Interviewer: How does a small protein grip a surface where greasy and aromatic side chains lie among charges of both signs?

Designer: It has to cover the nonpolar patches while giving nearby charges and backbone groups suitable partners. That is the problem for this 63-residue minibinder, whose target is a DUF1496 domain-containing protein from Burkholderiaceae. Every structure and every gain or loss in binding here is a prediction, unconfirmed by measurement.

Interviewer: The target sequence is MTGRYASVPMLYIRIGVALSLLACQGVSNAVDCQKLSDLASRDGIFVPRDDAGRTVIGKGRLQFYSAPDYSCVMRGVFVIKGQTVNAYTEYRKFTSVVYLSDKREKPIVGWVRTNRLTPNGIGVAPAQK

The starting binder is MKVKYYLEVYARPDRSSPERELLERIPIPLSAVSGVKELEAFLRRAYRGYPDDELEFRLREAA

This is the structural model for those sequences.
């Protein structure tokens, strides 16, 4: 008896049984979000550090994604109007950003829709210049 | 609350240079210090124009 005998989920999905069953393995519809994020960081437009500050605009939560693709959702990770982020790479309709807040236990990094950001005149360049 | 640290990002102008240039200084609140390693990993991806051995991170206390 293997520890996998609790695989009752297969039993509960017997409606999906019409699929010749054994052909279900190995099917992947997922974008490889890490590889996409790496590609986007390489191929995208690097945001100048002296003008990298962004303010969230528009209504509703601004969803974070682990890559510039809607399938790469970071569930429960978002920012809201008026919050600020530091931008790094623009790729297609997304911008990679860092959100730092003294109310969170760690930085939030990821991709957000570019049209929900507006430049705020603040950069991250070295203070001594 | 208050910034306790800065994460400083340095890079060499080229591989033969012994000196690094400061690219940015990121204020890190105390509450976010435990996530600095994840932030560094993100920054290495964001600074893809710099090989890993030319990019250096330094965490400096602000006060």
């Amino acid at each position: 008896m293997t520890g996998r005998y609790a695989s009752v989920p297969m039993l509960y999905i017997r409606i999906g049984v019409a699929l010749s069953l054994l052909a279900c393995q190995g099917v992947s519809n997922a974008v490889d979000c890490q590889k996409l994020s790496d590609l986007a960081s390489r191929d995208g437009i690097f945001v100048p550090r002296d003008d990298a500050g962004r303010t969230v605009i528009g209504k509703g939560r601004l969803q974070f994604y682990s890559a510039p693709d809607y399938s790469c959702v970071m569930r429960g990770v978002f920012v809201i109007k008026g919050q600020t982020v530091n931008a790094y790479t623009e790729y297609r309709k997304f911008t990679s950003v860092v959100y730092l807040s003294d109310k969170r236990e760690k930085p939030i990094v990821g991709w957000v829709r570019t049209n929900r950001l507006t430049p705020n005149g603040i950069g991250v360049a070295p203070a001594q210049k | 609350m208050k910034v306790k640290y800065y994460l400083e990002v340095y890079a060499r102008p080229d591989r033969s240079s012994p000196e690094r240039e400061l690219l940015e200084r990121i204020p890190i609140p105390l509450s976010a210090v435990s996530g600095v390693k994840e932030l560094e990993a993100f920054l290495r991806r964001a600074y893809r124009g710099y090989p890993d051995d030319e990019l250096e991170f330094r965490l400096r206390e602000a006060a």

How do they meet?

Designer: The binder's first helix lies across target Tyr88, Val98, Pro107 and Val109. Its second strand runs by target Arg49 and Val124, and the loop between them meets the target loop from Leu100 to Pro107. Each trial is compared with the best design so far, the template.

Interviewer: What does p.Ile28Met do to the binder?

Designer: It ranks better and becomes the template. Ile28, on the second strand, only grazes target Leu100. Methionine also brushes target Pro107, and binder Met1 gains contact with target Asp102. A longer, unbranched side chain may fit this nonpolar edge more easily, though its contacts are light.

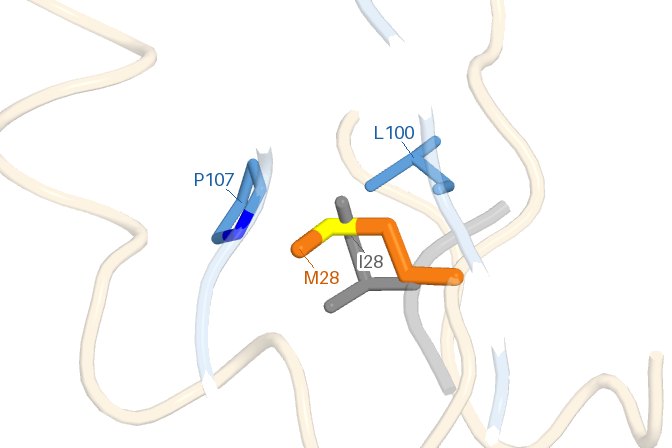
The p.Ile28Met mutation near Leu100 and Pro107, with the old side chain gray, the new one orange and target residues blue. The close-ups each come from a single predicted structure, whose polar contacts are dashed; a bond that most other predictions lack is treated as absent in the text.

Interviewer: And p.Ser31Glu?

Designer: It is strongly disfavored by the calculation. In the binder's loop, Ser31 hydrogen-bonds to the backbone of target Ser101 and Arg104. Glutamate merely rests against Arg104, and binder Lys2, Pro29 and Ser34 lose their contacts with that loop. A long, charged side chain probably cannot nestle where serine does.

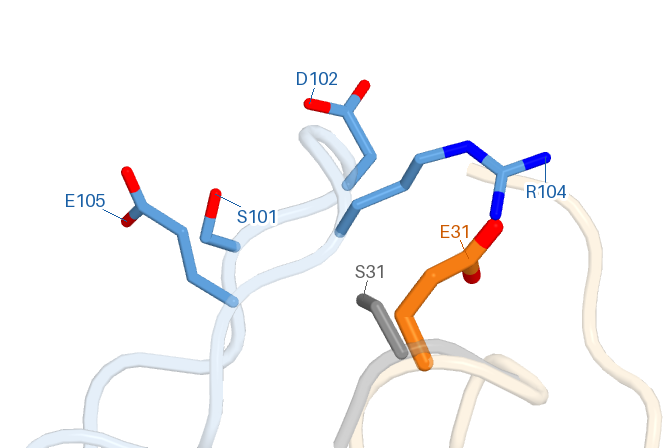
The p.Ser31Glu mutation beside target Ser101, Asp102, Arg104 and Glu105.

Interviewer: What about p.Ile26Arg?

Designer: That ranks far worse. Ile26, on the second strand, lightly touches target Asn86, Tyr88 and Leu100. Arginine leans on Leu100 alone, and binder Met1 and Lys2 lose their target contacts, although Leu23 gains a hold on target Arg49. Placing a charge in these largely nonpolar surroundings may be the cost.

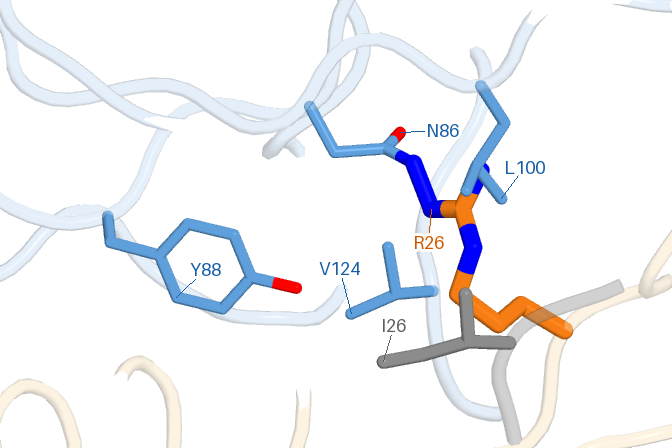
The p.Ile26Arg mutation with target Asn86, Tyr88, Leu100 and Val124.

Interviewer: How does p.Ala32Thr + p.Leu39Arg fare?

Designer: The pair is computed to be highly unfavorable, and the binder shifts position. Ala32 in the loop rests on target Pro107, whereas threonine finds no lasting partner. Leu39 in the helix covers target Val98 and Pro107, while arginine keeps only Pro107. Charge on a greasy patch is a plausible problem, but either mutation could be responsible.

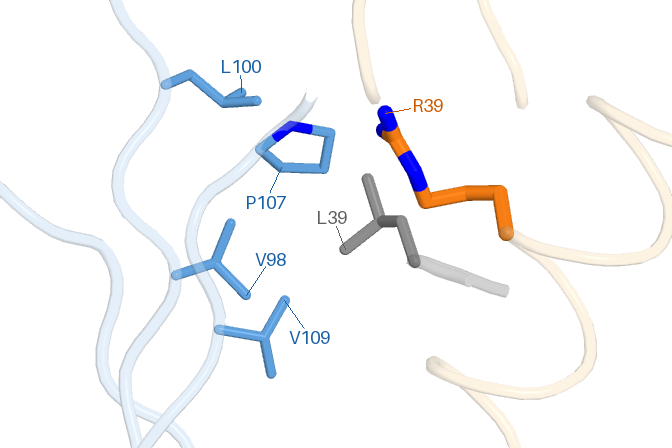
The p.Leu39Arg mutation with target Val98, Leu100, Pro107 and Val109.

Interviewer: What happens with p.Phe42Ser + p.Ala46Leu?

Designer: It ranks worse, again with a shifted pose. The ring of binder Phe42 spans target Tyr88, Ser96, Val98 and Val109, and serine retains only Val109. One helical turn along, leucine keeps alanine's contact with Tyr88 and adds Val109. That seems not to replace the ring, though the two effects cannot be separated.

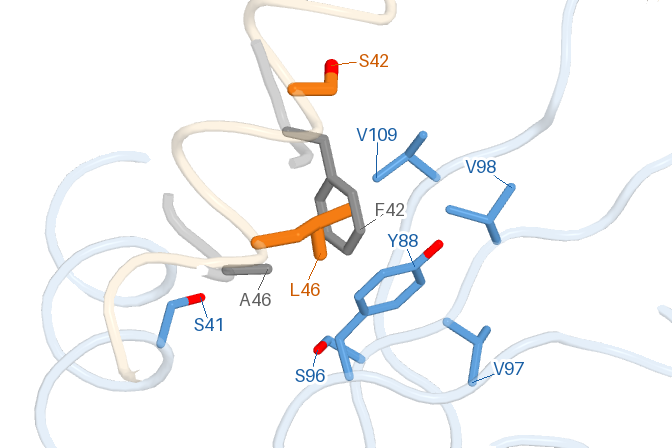
The p.Phe42Ser + p.Ala46Leu mutations among target Tyr88, Ser96, Val98 and Val109.

Interviewer: And p.Arg25His, on the second strand?

Designer: The calculation disfavors it heavily. Histidine keeps arginine's backbone-to-backbone hydrogen bond with target Val124 and adds contact with target Pro126. However, binder Glu24 loses its salt bridge to target Arg49, which now meets binder Leu23. The strand may be settling differently at its neighbor's expense.

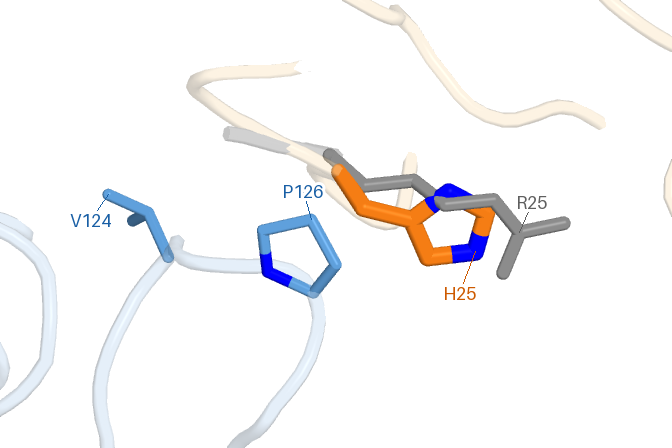
The p.Arg25His mutation beside target Val124 and Pro126.

Interviewer: What comes of p.Arg25Ala + p.Ala46Lys?

Designer: It ranks much worse, and the binder cannot be placed reliably. In the template, Arg25 bonds to target Val124 and Ala46 sits against target Tyr88. With no trustworthy new contacts, I cannot say which mutation does the harm.

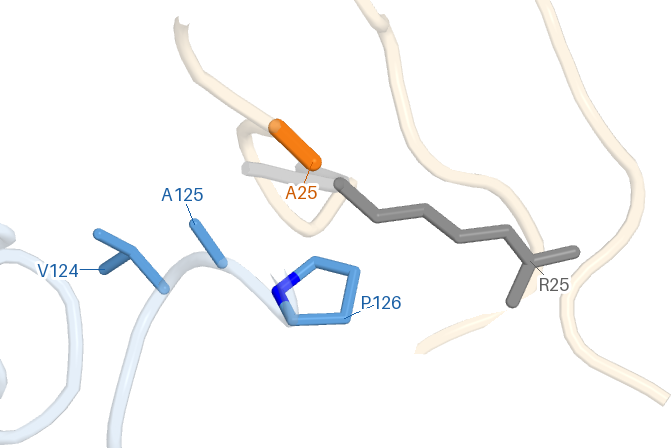
The p.Arg25Ala mutation near target Val124, Ala125 and Pro126.

Interviewer: How about p.Ser31Ala + p.Arg48Pro?

Designer: It ranks about level, so the template stays. Alanine gives up serine's hydrogen bonds and only skims the target loop. In the loop after the binder's helix, proline touches target Phe46, whereas arginine lay against target Arg42. Unless the effects cancel, smallness may matter more at position 31 than the hydroxyl does.

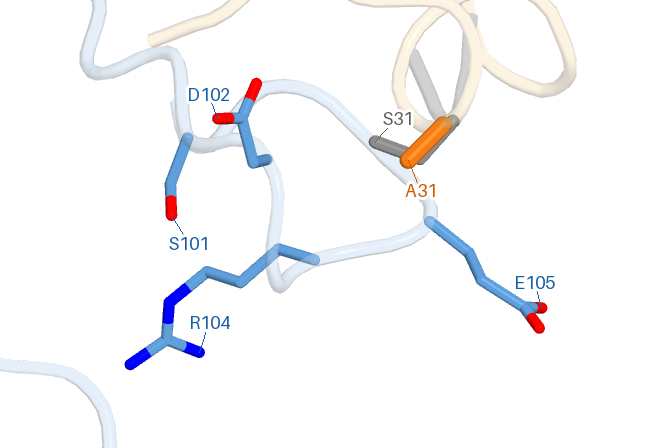
The p.Ser31Ala mutation with target Ser101, Asp102, Arg104 and Glu105.

Interviewer: What does p.Pro29Asp do?

Designer: It is computed to be very unfavorable. Binder Pro29 lies against target Asp102, while aspartate meets target Arg104 instead. Some nearby contacts form, but the backbone hydrogen bonds from binder Lys2 to Asp102 and from Arg25 to target Val124 disappear. Proline's rigidity may shape this loop, and an acid may be unwelcome near Asp102.

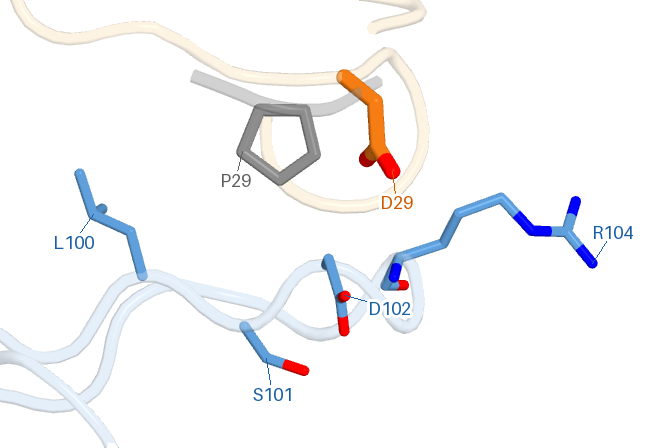
The p.Pro29Asp mutation with target Leu100, Ser101, Asp102 and Arg104.

Interviewer: And p.Ala32Ile?

Designer: It is disfavored by the calculation. Alanine touches only target Pro107, while isoleucine also reaches Leu100 and Arg104 through Lys106. Yet binder Ser31 loses its bond to target Ser101, and Met1 and Lys2 let go of target Asp102. The bulk probably nudges the loops out of alignment, so more contact need not mean a better fit.

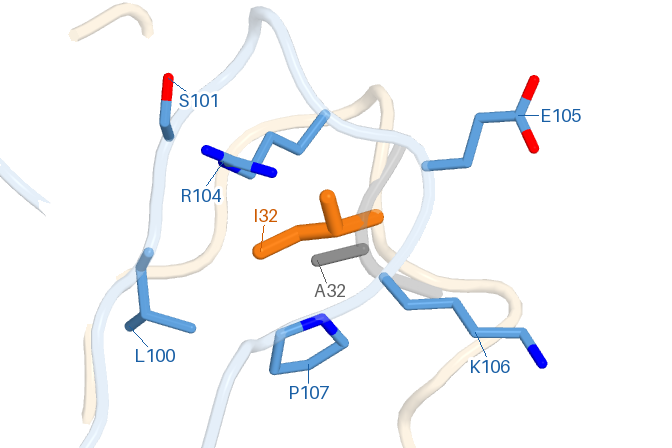
The p.Ala32Ile mutation against target Leu100, Arg104, Lys106 and Pro107.

Interviewer: What about p.Lys2Gln, near the binder's amino terminus?

Designer: The ranking is essentially unchanged, and the template stands. Both residues make a backbone hydrogen bond with target Asp102, which suggests that lysine's charge adds little.

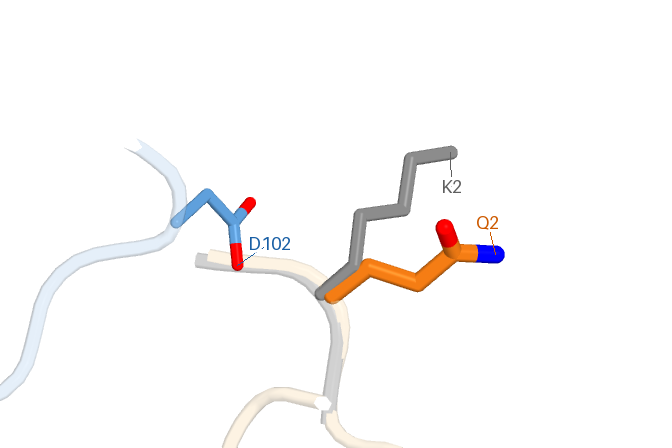
The p.Lys2Gln mutation beside target Asp102.

Interviewer: How does p.Ser16Asp + p.Arg48Pro compare?

Designer: It is computed to be neutral and is not kept. Binder loop position 16 has no persistent target contact with either side chain. Proline again trades target Arg42 for Phe46, and binder Glu24 gains a hydrogen bond to target Asn86, without evident benefit.

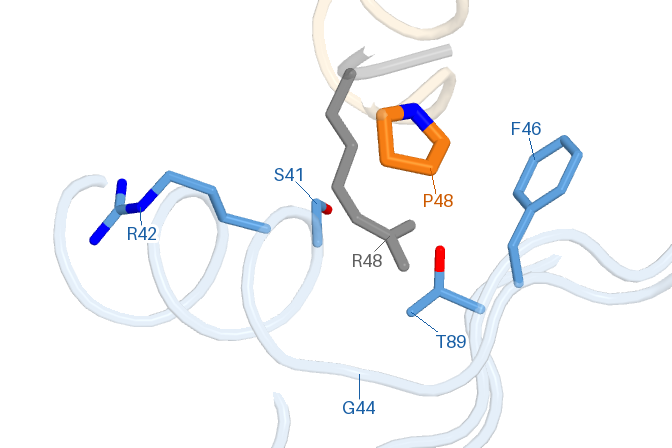
The p.Arg48Pro mutation near target Ser41, Arg42 and Phe46.

Interviewer: And p.Glu24Ser + p.Ser31Arg?

Designer: That pair ranks far worse. Binder Glu24 forms a salt bridge with target Arg49, hydrogen-bonds to Tyr88 and touches Val124. Serine keeps only Val124. At position 31, arginine replaces serine's bonds with one to the backbone of target Asp102 and spreads over Lys103 and Glu105. Lost charge pairing, a crowded loop or both could explain it.

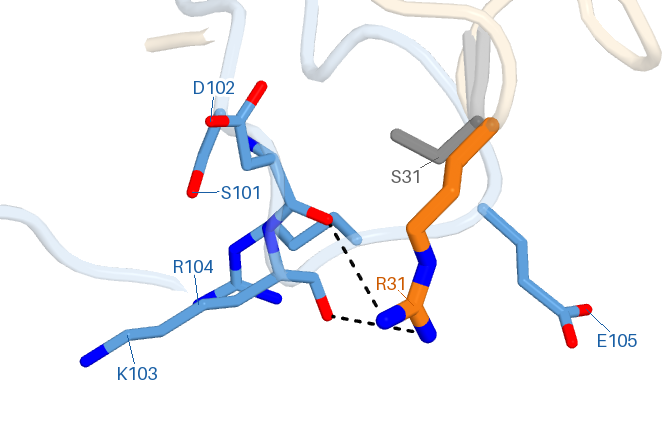
The p.Ser31Arg mutation along the target loop from Ser101 to Glu105.

Interviewer: What happens with p.Arg48Pro + p.Gly49Gln?

Designer: It is favored by the calculation, and both mutations join Met28 in the template. Proline here keeps arginine's contact with target Arg42, and glutamine brushes target Phe46, where glycine had no stable partner. The earlier pairs containing Pro48 were neutral, which points to Gln49 or the combination, but glutamine is never tested alone. The contacts explain little, though replacing a flexible glycine may steady the loop.

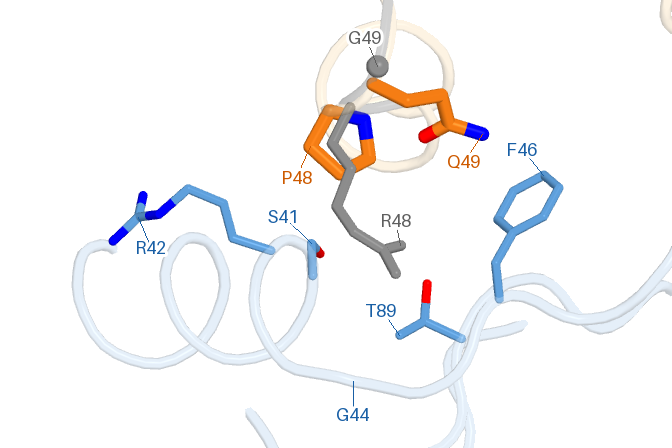
The p.Arg48Pro + p.Gly49Gln mutations near target Arg42 and Phe46.

Interviewer: What does p.Glu24His do?

Designer: It is computed to be strongly unfavorable, and no dependable binding arrangement emerges. Histidine cannot supply the negative charge that glutamate offers target Arg49, nor readily mimic its bond to target Tyr88. Together with the serine variant, this suggests that the carboxylate anchors the strand.

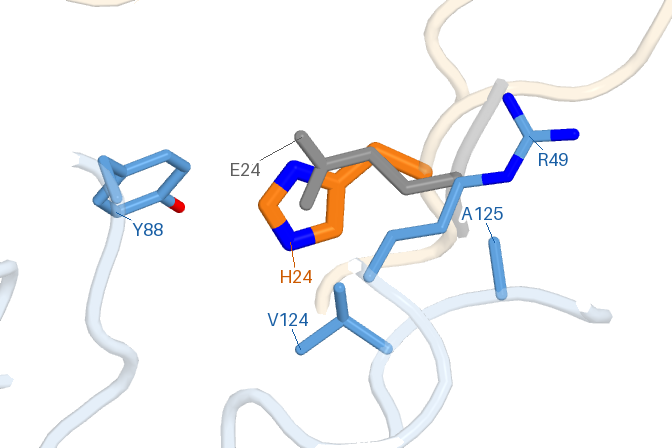
The p.Glu24His mutation with target Arg49, Tyr88, Val124 and Ala125.

Interviewer: And p.Leu30Glu + p.Pro51Ala?

Designer: The calculation shows no real preference, so the template remains. Neither binder loop position engages the target consistently, before or after, which probably explains the tolerance.

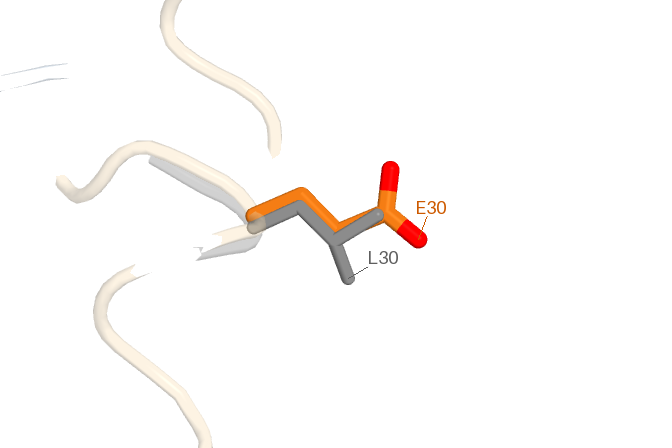
The p.Leu30Glu mutation, with no target residue close enough to draw.

Interviewer: How does p.Gly35Tyr + p.Pro48Glu fare?

Designer: It ranks much worse. Binder Gly35, in the loop before the helix, just skims target Glu105, Lys106 and Pro107, whereas tyrosine presses against them. Glu48 adds a salt bridge to proline's contact with target Arg42, but sits near the like-charged target Asp38. Binder Lys2 also loses its bond to target Asp102. Crowding or repulsion may be responsible, and this pair cannot distinguish them.

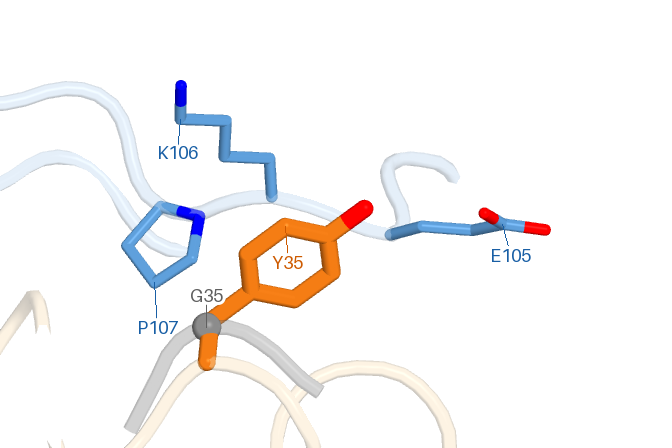
The p.Gly35Tyr mutation beside target Glu105, Lys106 and Pro107.

Interviewer: Which design is best overall?

Designer: The one carrying p.Ile28Met + p.Arg48Pro + p.Gly49Gln. It ranks far better than the start, and its interface is predicted with confidence.

Its sequence is MKVKYYLEVYARPDRSSPERELLERIPMPLSAVSGVKELEAFLRRAYPQYPDDELEFRLREAA

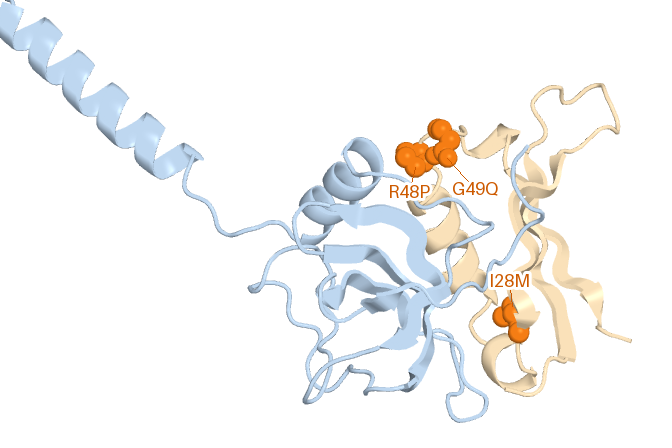
The final complex, with the target pale blue, the binder pale orange and side chains that differ from the start as orange spheres.

Interviewer: So what does this target want from a binder?

Designer: The predictions favor a nonpolar helix face, with aromatic Phe42 and aliphatic Leu39, Leu43 and Ala46 covering target Tyr88, Val98, Pro107 and Val109, although the mutations there were only tested in pairs. Flanking salt bridges, untested by mutation, join binder Glu38 to target Lys106 and binder Arg45 to target Asp38.

On the strand, they favor an acid at 24 facing target Arg49 and Tyr88, arginine at 25, and nonpolar residues at 26 and 28. Against the target loop, they favor proline at 29 and small residues at 31, 32 and probably 35. After the helix, Pro48 with Gln49 is preferred.

What they disfavor is charge on the greasy patches, removal of the acid at 24, and bulk where the loops meet, even when that bulk adds contacts.